The target is a DUF982 domain-containing protein.

Target sequence: MSALSFSPKVPVKTNAGHRLLISNVQAASKELLTWTERGPHWNRAARACTAALTGNATPQEARRCFRIAAIENGRLLPRIEEEN

Starting binder sequence: GPLEVTEDELEEILEMNGLYWYIKAKKSLTKTVTLPDGTQVKIVLRPDSKYSDRIWVADITALDGTWLARVTFRFNEKTNDFNATYEIRRLNPQ

Co-folded model of the target and the binder:
């Protein structure tokens, strides 16, 4: 089941420096929890992911908020067509 | 080199400048933004004249008026959200 899927997936740099493809809201929420820099954009993304998990936001909105948090934290990586 | 905008870069521009929020608020937007390389572009977001409840369009132009991209936002009833499609031009294709 691909419930709450991100399309396209979101490539991010992990704490270990690896490229990880975030494919859904649950994975985004899990990755957010590994980040120690928790400012306003992190908080908005965490709230959006929680809202999507409870049916109170779309997974697309959670994806947008997650990407903004990743950009501001220097973790968003360029998309590669082969990973779509 | 010529200004080229990728789909990924456009998505970032639209998100960072709140275009989805303007669409959901049913508000047009005209804004000049500076890209990371220092280039300035103009964004014009407006509803479709016939389908304003379901279709919104953002045109991205260089300051000299050269059309760079169009993003069409269509409401998708299956996802209950807007989907974006991108039409992207190259300023100097060779």

Every structure and every effect on binding described here comes from computation, and none has been measured in an experiment.

## Mutant 1: position 80

Q: The binder's N80, on strand 5, only grazes the target's T58. What does N to Q at position 80 do?

A: Predicted binding is reduced, so the starting design remains the current lead. Q80 brushes T58 just as lightly, and the contacts do not explain the drop.

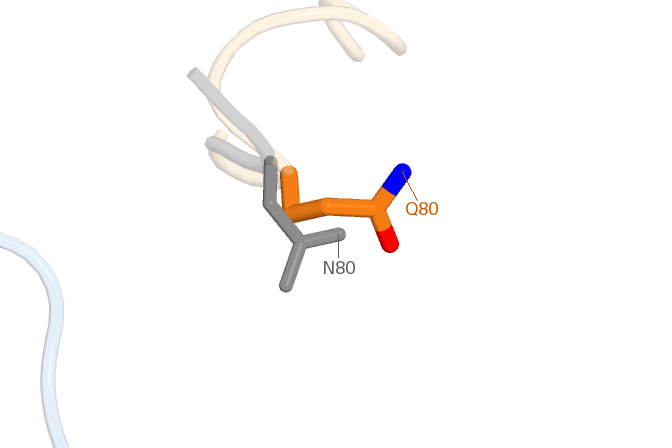
N to Q at position 80, with the old side chain gray and the new one orange; target residues, blue in other close-ups, are too distant to be drawn. The close-ups each come from a single predicted structure, whose polar contacts are dashed; some don't hold up in repeat predictions, and the text doesn't count them.

## Mutant 2: position 11

Q: On binder helix 1, E11 forms salt bridges with the target's R63 and R67 and rests against R67. How does E to Y at position 11 fare?

A: The modelled interaction gets much weaker, and the mutant cannot be placed reliably on the target. A likely reason is that tyrosine has no negative charge to offer the arginines.

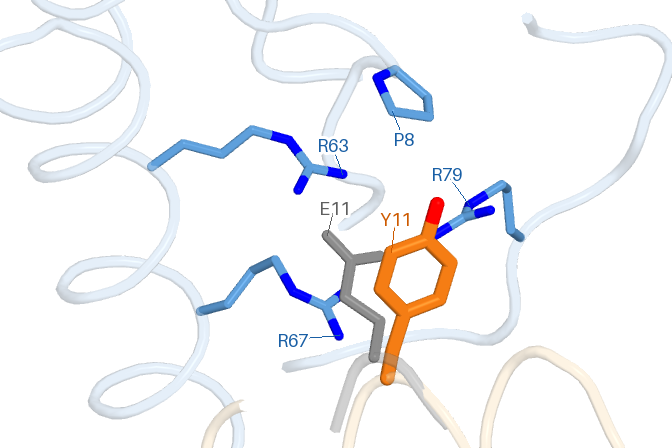
E to Y at position 11, overlaid on the earlier design's pose, with target P8, R63, R67 and R79.

## Mutant 3: position 15

Q: The binder's E15 lies against target R64, R67 and I68, making a salt bridge with R67. What follows from E to I at position 15?

A: This mutant scores far below the current lead and has no dependable binding geometry. Isoleucine is nonpolar, like I68, but this spot probably needs a charge partner for R67 as well.

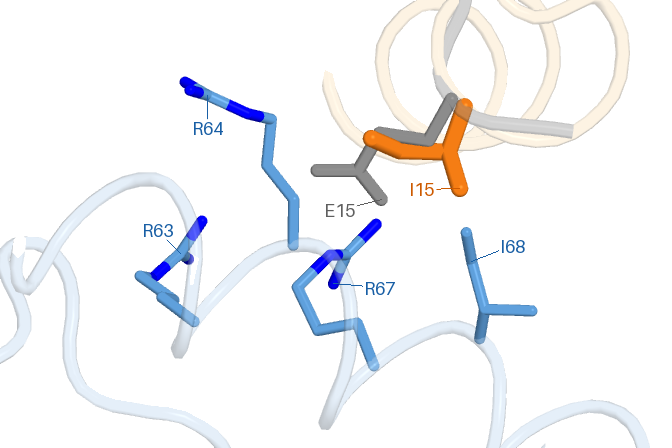
E to I at position 15, overlaid on the earlier design's pose, with target R63, R64, R67 and I68.

## Mutant 4: position 12

Q: Also on binder helix 1, E12 leans on the target's I71. What happens with E to T at position 12?

A: Predicted binding is much stronger, and this mutant becomes the current lead. T12 keeps the I71 contact and adds a hydrogen bond to target R67. Threonine seems to suit this mixed patch, offering a methyl group for nonpolar packing and a hydroxyl for hydrogen bonding.

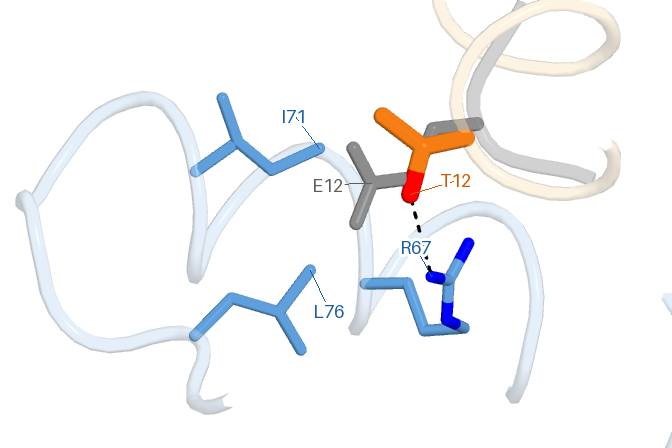
E to T at position 12, with target R67, I71 and L76.

## Mutant 5: position 52

Q: S52 sits in a binder loop and makes no lasting contact with the target. Does S to G at position 52 matter?

A: Predicted binding is essentially unchanged, and the replacement is not kept. G52 does not engage the target either, which probably explains the indifference.

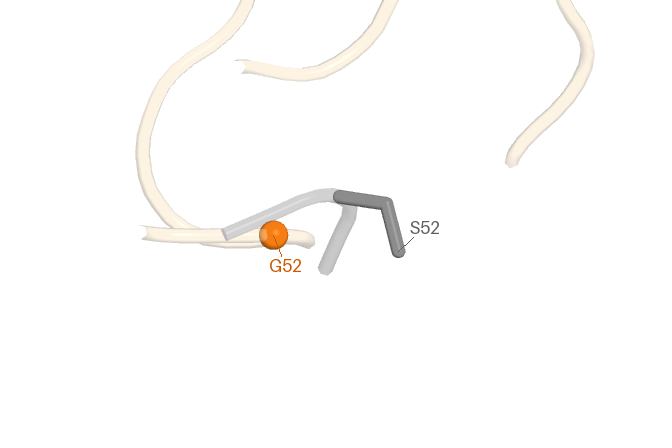
S to G at position 52, with no target residue near enough to draw.

## Mutant 6: position 20

Q: Y20, on binder helix 2, rests against the target's R64. What is the effect of Y to Q at position 20?

A: The replacement is expected to reduce affinity sharply, and the binder's placement becomes uncertain. An aromatic ring gives arginine a broad, flat surface to lie on, which glutamine presumably cannot match.

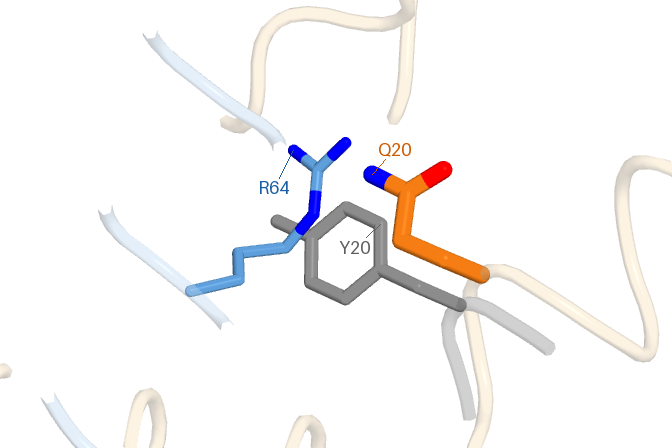
Y to Q at position 20, with target R64.

## Mutant 7: position 15

Q: The binder's E15 pairs with target R67 and also touches R64 and I68. What about E to P at position 15?

A: Predicted binding is far weaker, with no trustworthy model of the complex. Like isoleucine, proline removes the charge facing R67. It also lacks a backbone NH and may distort helix 1.

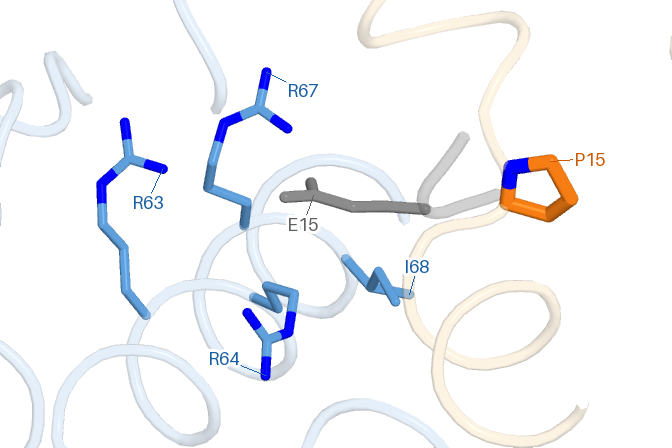
E to P at position 15, overlaid on the earlier design's pose, with target R63, R64, R67 and I68.

## Mutant 8: position 81

Q: On binder strand 5, D81 hydrogen-bonds to target T58, fits against T58 and Q60, and forms a salt bridge with R64, close to the like-charged E61. How does D to E at position 81 compare?

A: It scores far below the current lead. E81 keeps the hydrogen bond and salt bridge and is still near E61, but the snug contact with T58 and Q60 is gone. The site appears sensitive to side-chain length even when the charge is preserved.

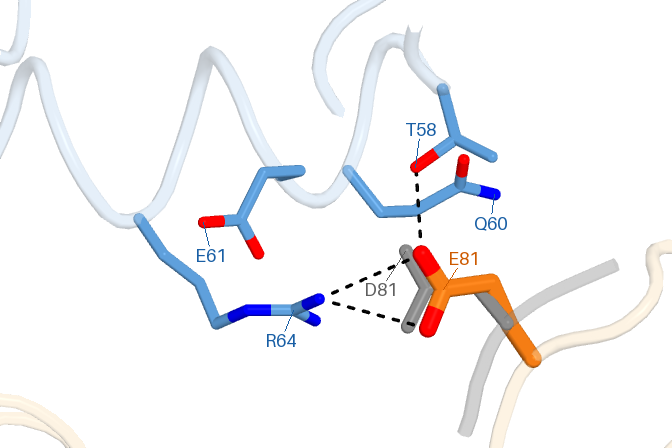
D to E at position 81, with target T58, Q60, E61 and R64.

## Mutant 9: position 80

Q: The binder's N80 makes only glancing contact with target T58. What comes of N to R at position 80?

A: The modelled interaction stays about the same, and the current lead keeps N80. R80 also just skims T58. Nothing in the contacts shows why arginine is tolerated while glutamine is not.

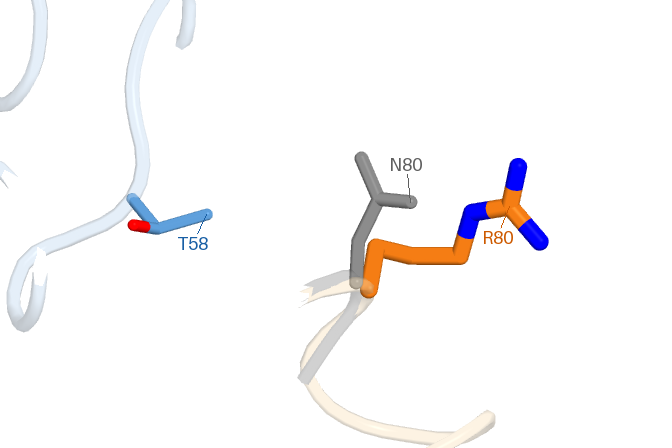
N to R at position 80, with target T58.

## Mutant 10: position 11

Q: The binder's E11 pairs its charge with target R63 and R67. What does E to P at position 11 do?

A: Predicted binding is greatly reduced, and no convincing bound arrangement emerges. Loss of the salt bridges is the likely cause, as with tyrosine, and proline may strain the helix too.

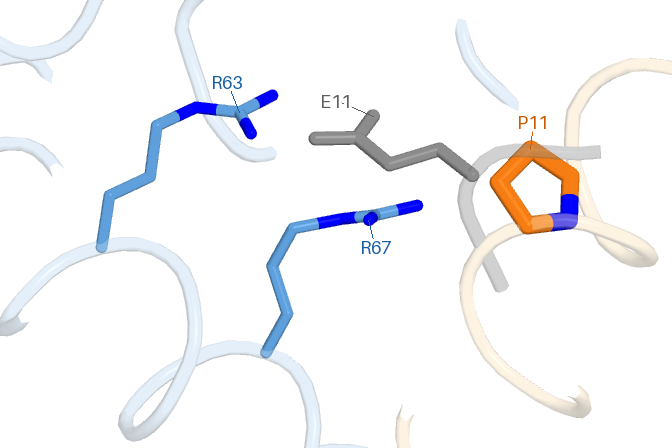
E to P at position 11, with target R63 and R67.

## Mutant 11: position 11

Q: E to Q at position 11 turns the binder's acid facing target R63 and R67 into a neutral amide of similar shape. How does it fare?

A: The modelled interaction gets much weaker. Q11 still lies against R67 but forms no salt bridges. Elsewhere, the binder's D8 loses its salt bridges to target R67 and R79, and the binder's E15 stops packing against R67. This suggests that the charge at position 11 helps seat the whole helix.

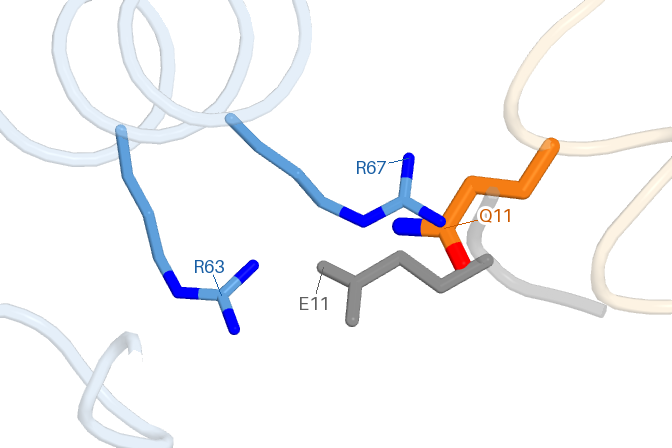
E to Q at position 11, with target R63 and R67.

## Mutant 12: position 68

Q: The binder's L68, on strand 4, has no consistent contact with the target. What happens with L to E at position 68?

A: Predicted binding is improved, so E68 joins T12 in the current lead. E68 has no steady partner on the target either, although the binder's D81 is no longer close to the like-charged target E61. That relief, or a general attraction to an arginine-rich surface, may help, but no direct contact explains the gain.

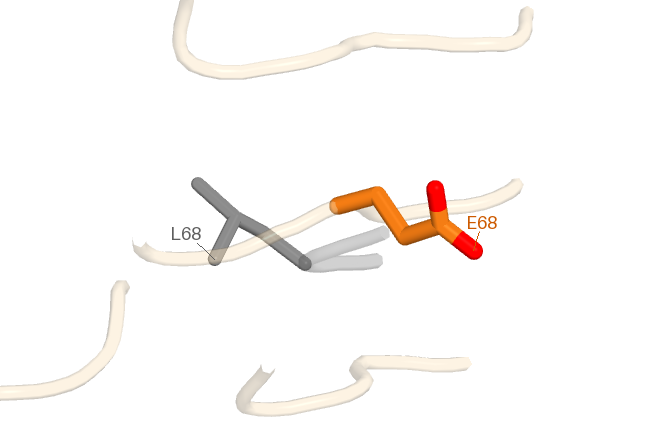
L to E at position 68, with no target residue near enough to draw.

## Mutant 13: position 11

Q: In the current lead, E11 still bridges to target R63 and R67. What does E to Y at position 11 do with E68 in the binder?

A: Predicted binding is again far weaker, and the docking is unresolved. An extra acid elsewhere in the binder apparently cannot stand in for one that meets these arginines directly.

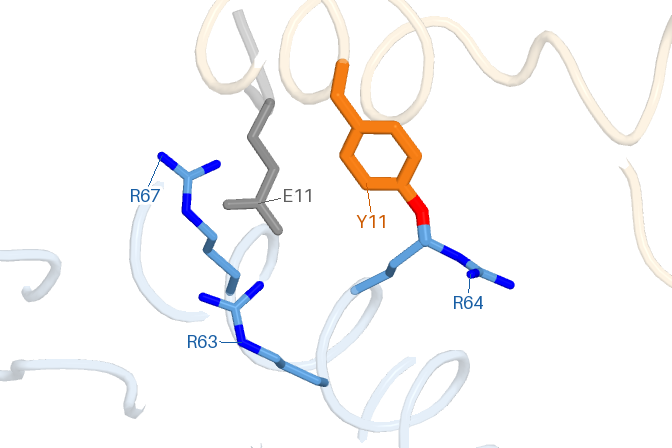
E to Y at position 11, with target R63, R64 and R67.

## Mutant 14: position 11

Q: And what of E to Q at position 11, replacing the same partner of target R63 and R67 in this background?

A: The mutant scores far below the current lead. Q11 retains only its packing against R67, while the binder's D8 loses its salt bridge to that arginine and E15 no longer rests on it. Shape without charge again seems insufficient.

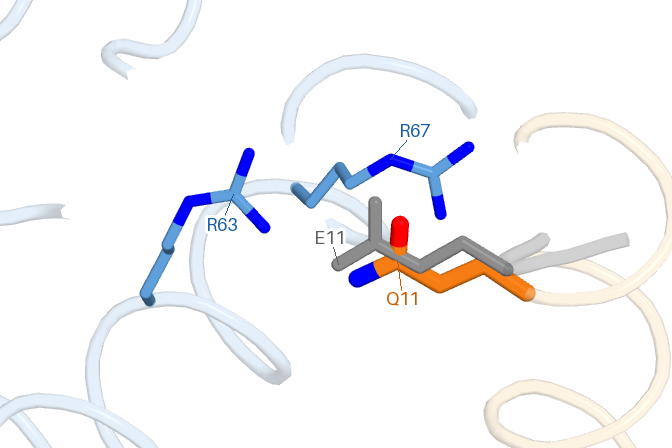
E to Q at position 11, with target R63 and R67.

## Mutant 15: position 8

Q: D8, on binder helix 1, forms salt bridges with target R67 and R79 and lies against R79. What is the effect of D to Q at position 8?

A: The replacement is expected to reduce affinity. Q8 hydrogen-bonds to the backbone of target L77 and R79 and contacts P78, while the binder's E7 picks up a salt bridge with R79. These new interactions apparently fall short of repaying the loss of aspartate's charge pairing.

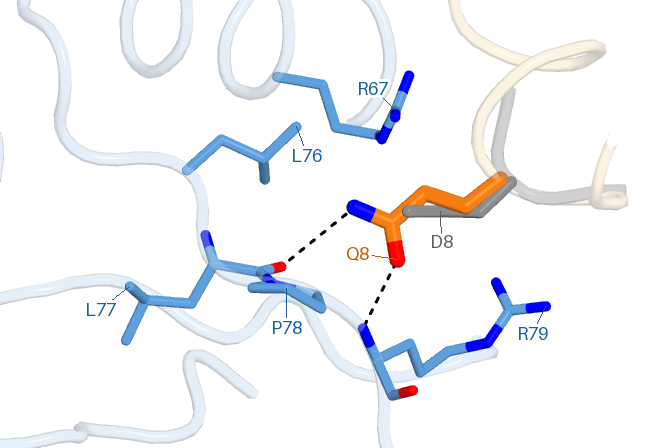
D to Q at position 8, with target R67, L76, L77, P78 and R79.

## Mutant 16: position 21

Q: W21, on binder helix 2, makes no sustained contact with the target. What does W to D at position 21 do?

A: The modelled interaction gets stronger, and D21 is carried into the current lead alongside T12 and E68. It forms a salt bridge with target R44, which probably outweighs the cost of sitting near the target's negatively charged E61.

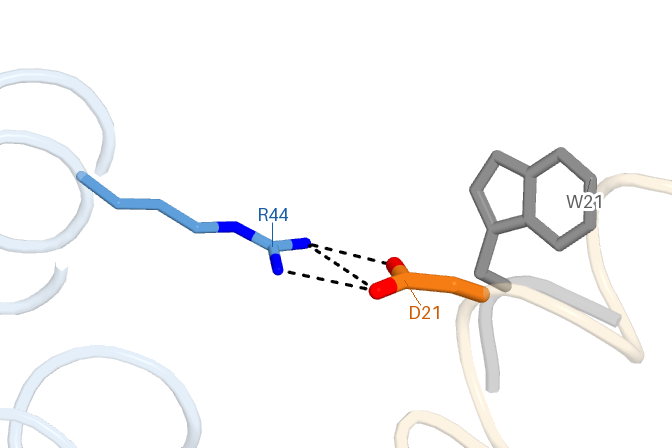
W to D at position 21, with target R44.

## Mutant 17: position 81

Q: The binder's D81 still hydrogen-bonds to target T58, nestles against T58 and Q60, and pairs with R64. What follows from D to R at position 81?

A: Predicted binding is greatly reduced, and the complex cannot be modelled with confidence. Arginine likely repels R64 and is too long for a site where even glutamate fits poorly.

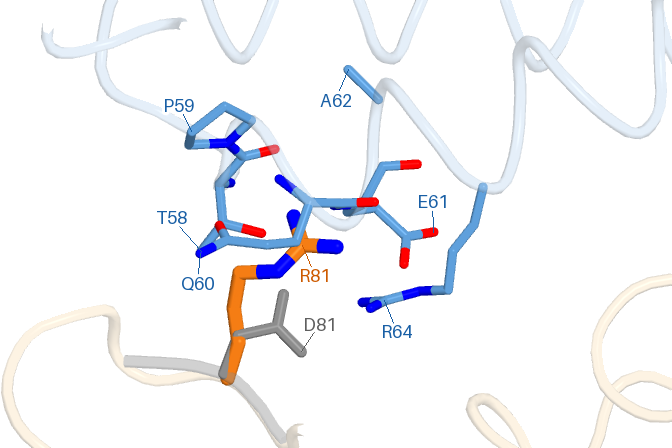
D to R at position 81, overlaid on the earlier design's pose, with target T58, P59, Q60, E61, A62 and R64.

## Mutant 18: position 81

Q: D to H at position 81 puts a ring where the binder's aspartate meets target T58, Q60 and R64. How does it compare?

A: It scores far below the current lead, with no reliable position on the target. Histidine can form hydrogen bonds, but it is bulkier and mostly neutral, so it probably loses both the fit and the salt bridge.

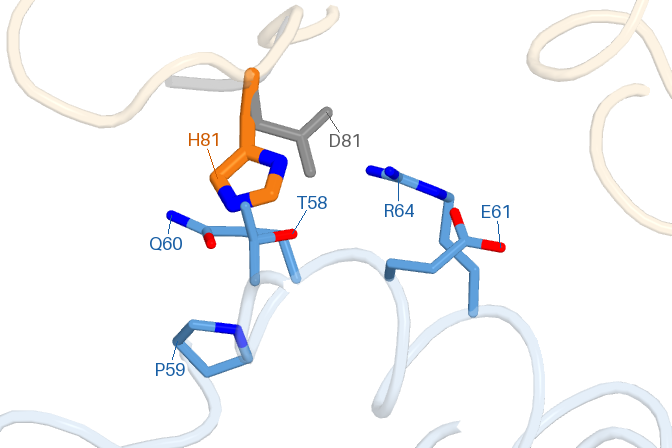
D to H at position 81, overlaid on the earlier design's pose, with target T58, P59, Q60, E61 and R64.

## Mutant 19: position 81

Q: Leucine branches like aspartate but is nonpolar. What happens with D to L at position 81, where the binder contacts target T58, Q60 and R64?

A: Predicted binding is much weaker, and the bound arrangement is uncertain. Leucine's side chain can neither hydrogen-bond to T58 nor pair with R64, so the position appears to need aspartate's chemistry as well as its compactness.

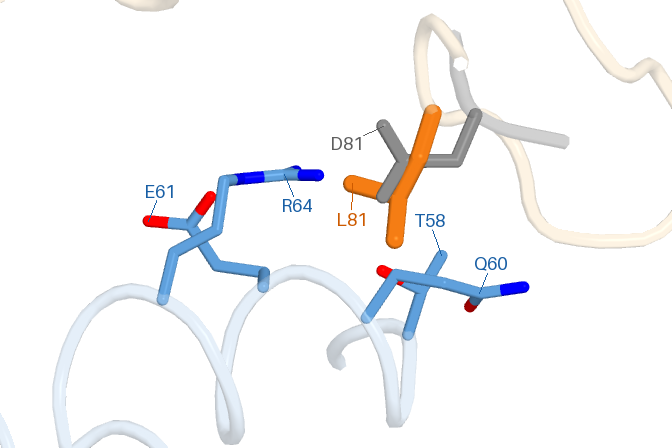
D to L at position 81, overlaid on the earlier design's pose, with target T58, Q60, E61 and R64.

## The best design

The best design overall is mutant 16, which combines E to T at position 12, L to E at position 68 and W to D at position 21. Its predicted binding is far stronger than the starting binder's, and its interface is modelled with confidence.

Final binder sequence: GPLEVTEDELETILEMNGLYDYIKAKKSLTKTVTLPDGTQVKIVLRPDSKYSDRIWVADITALDGTWEARVTFRFNEKTNDFNATYEIRRLNPQ

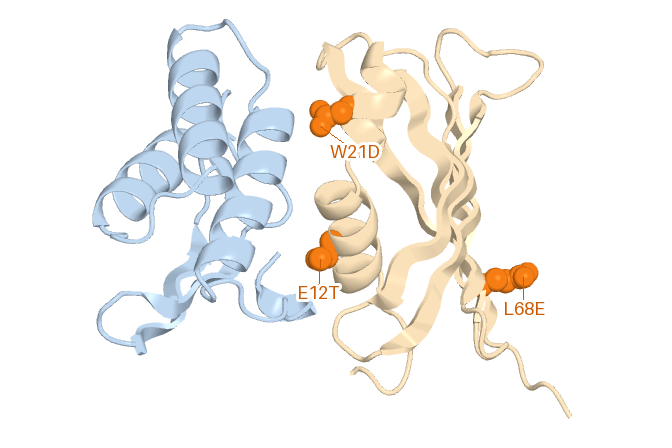
The whole final complex, with the target pale blue, the binder pale orange and the side chains that differ from the start as orange spheres.

## What this target wants from a binder

The predictions favor well-placed acids facing the target's arginines. On binder helix 1, that means glutamate at position 11 for target R63 and R67, glutamate at 15 for R67, and aspartate at 8, also for R67. On strand 5, they favor aspartate specifically at position 81, where it pairs with target R64 while fitting against T58 and Q60. An aspartate at binder position 21 extends the interface to target R44, and glutamate at 68 is preferred to leucine despite having no steady contact.

Uncharged side chains matter too. The models prefer threonine to glutamate at binder position 12, between target R67 and I71, and tyrosine to glutamine at 20, against target R64. The binder's M16 covers target I68 and I71, and its K24 pairs with target E61, though no mutant tests either position.

The predictions argue against removing the charge at binder positions 8, 11 and 15, placing proline at 11 or 15, or putting a longer, neutral or positive side chain at 81. The replacements tried at positions 52 and 80 offer no gain. Even conservative replacements call for care, since E to Q at position 11 and D to E at position 81 are both expected to reduce affinity sharply.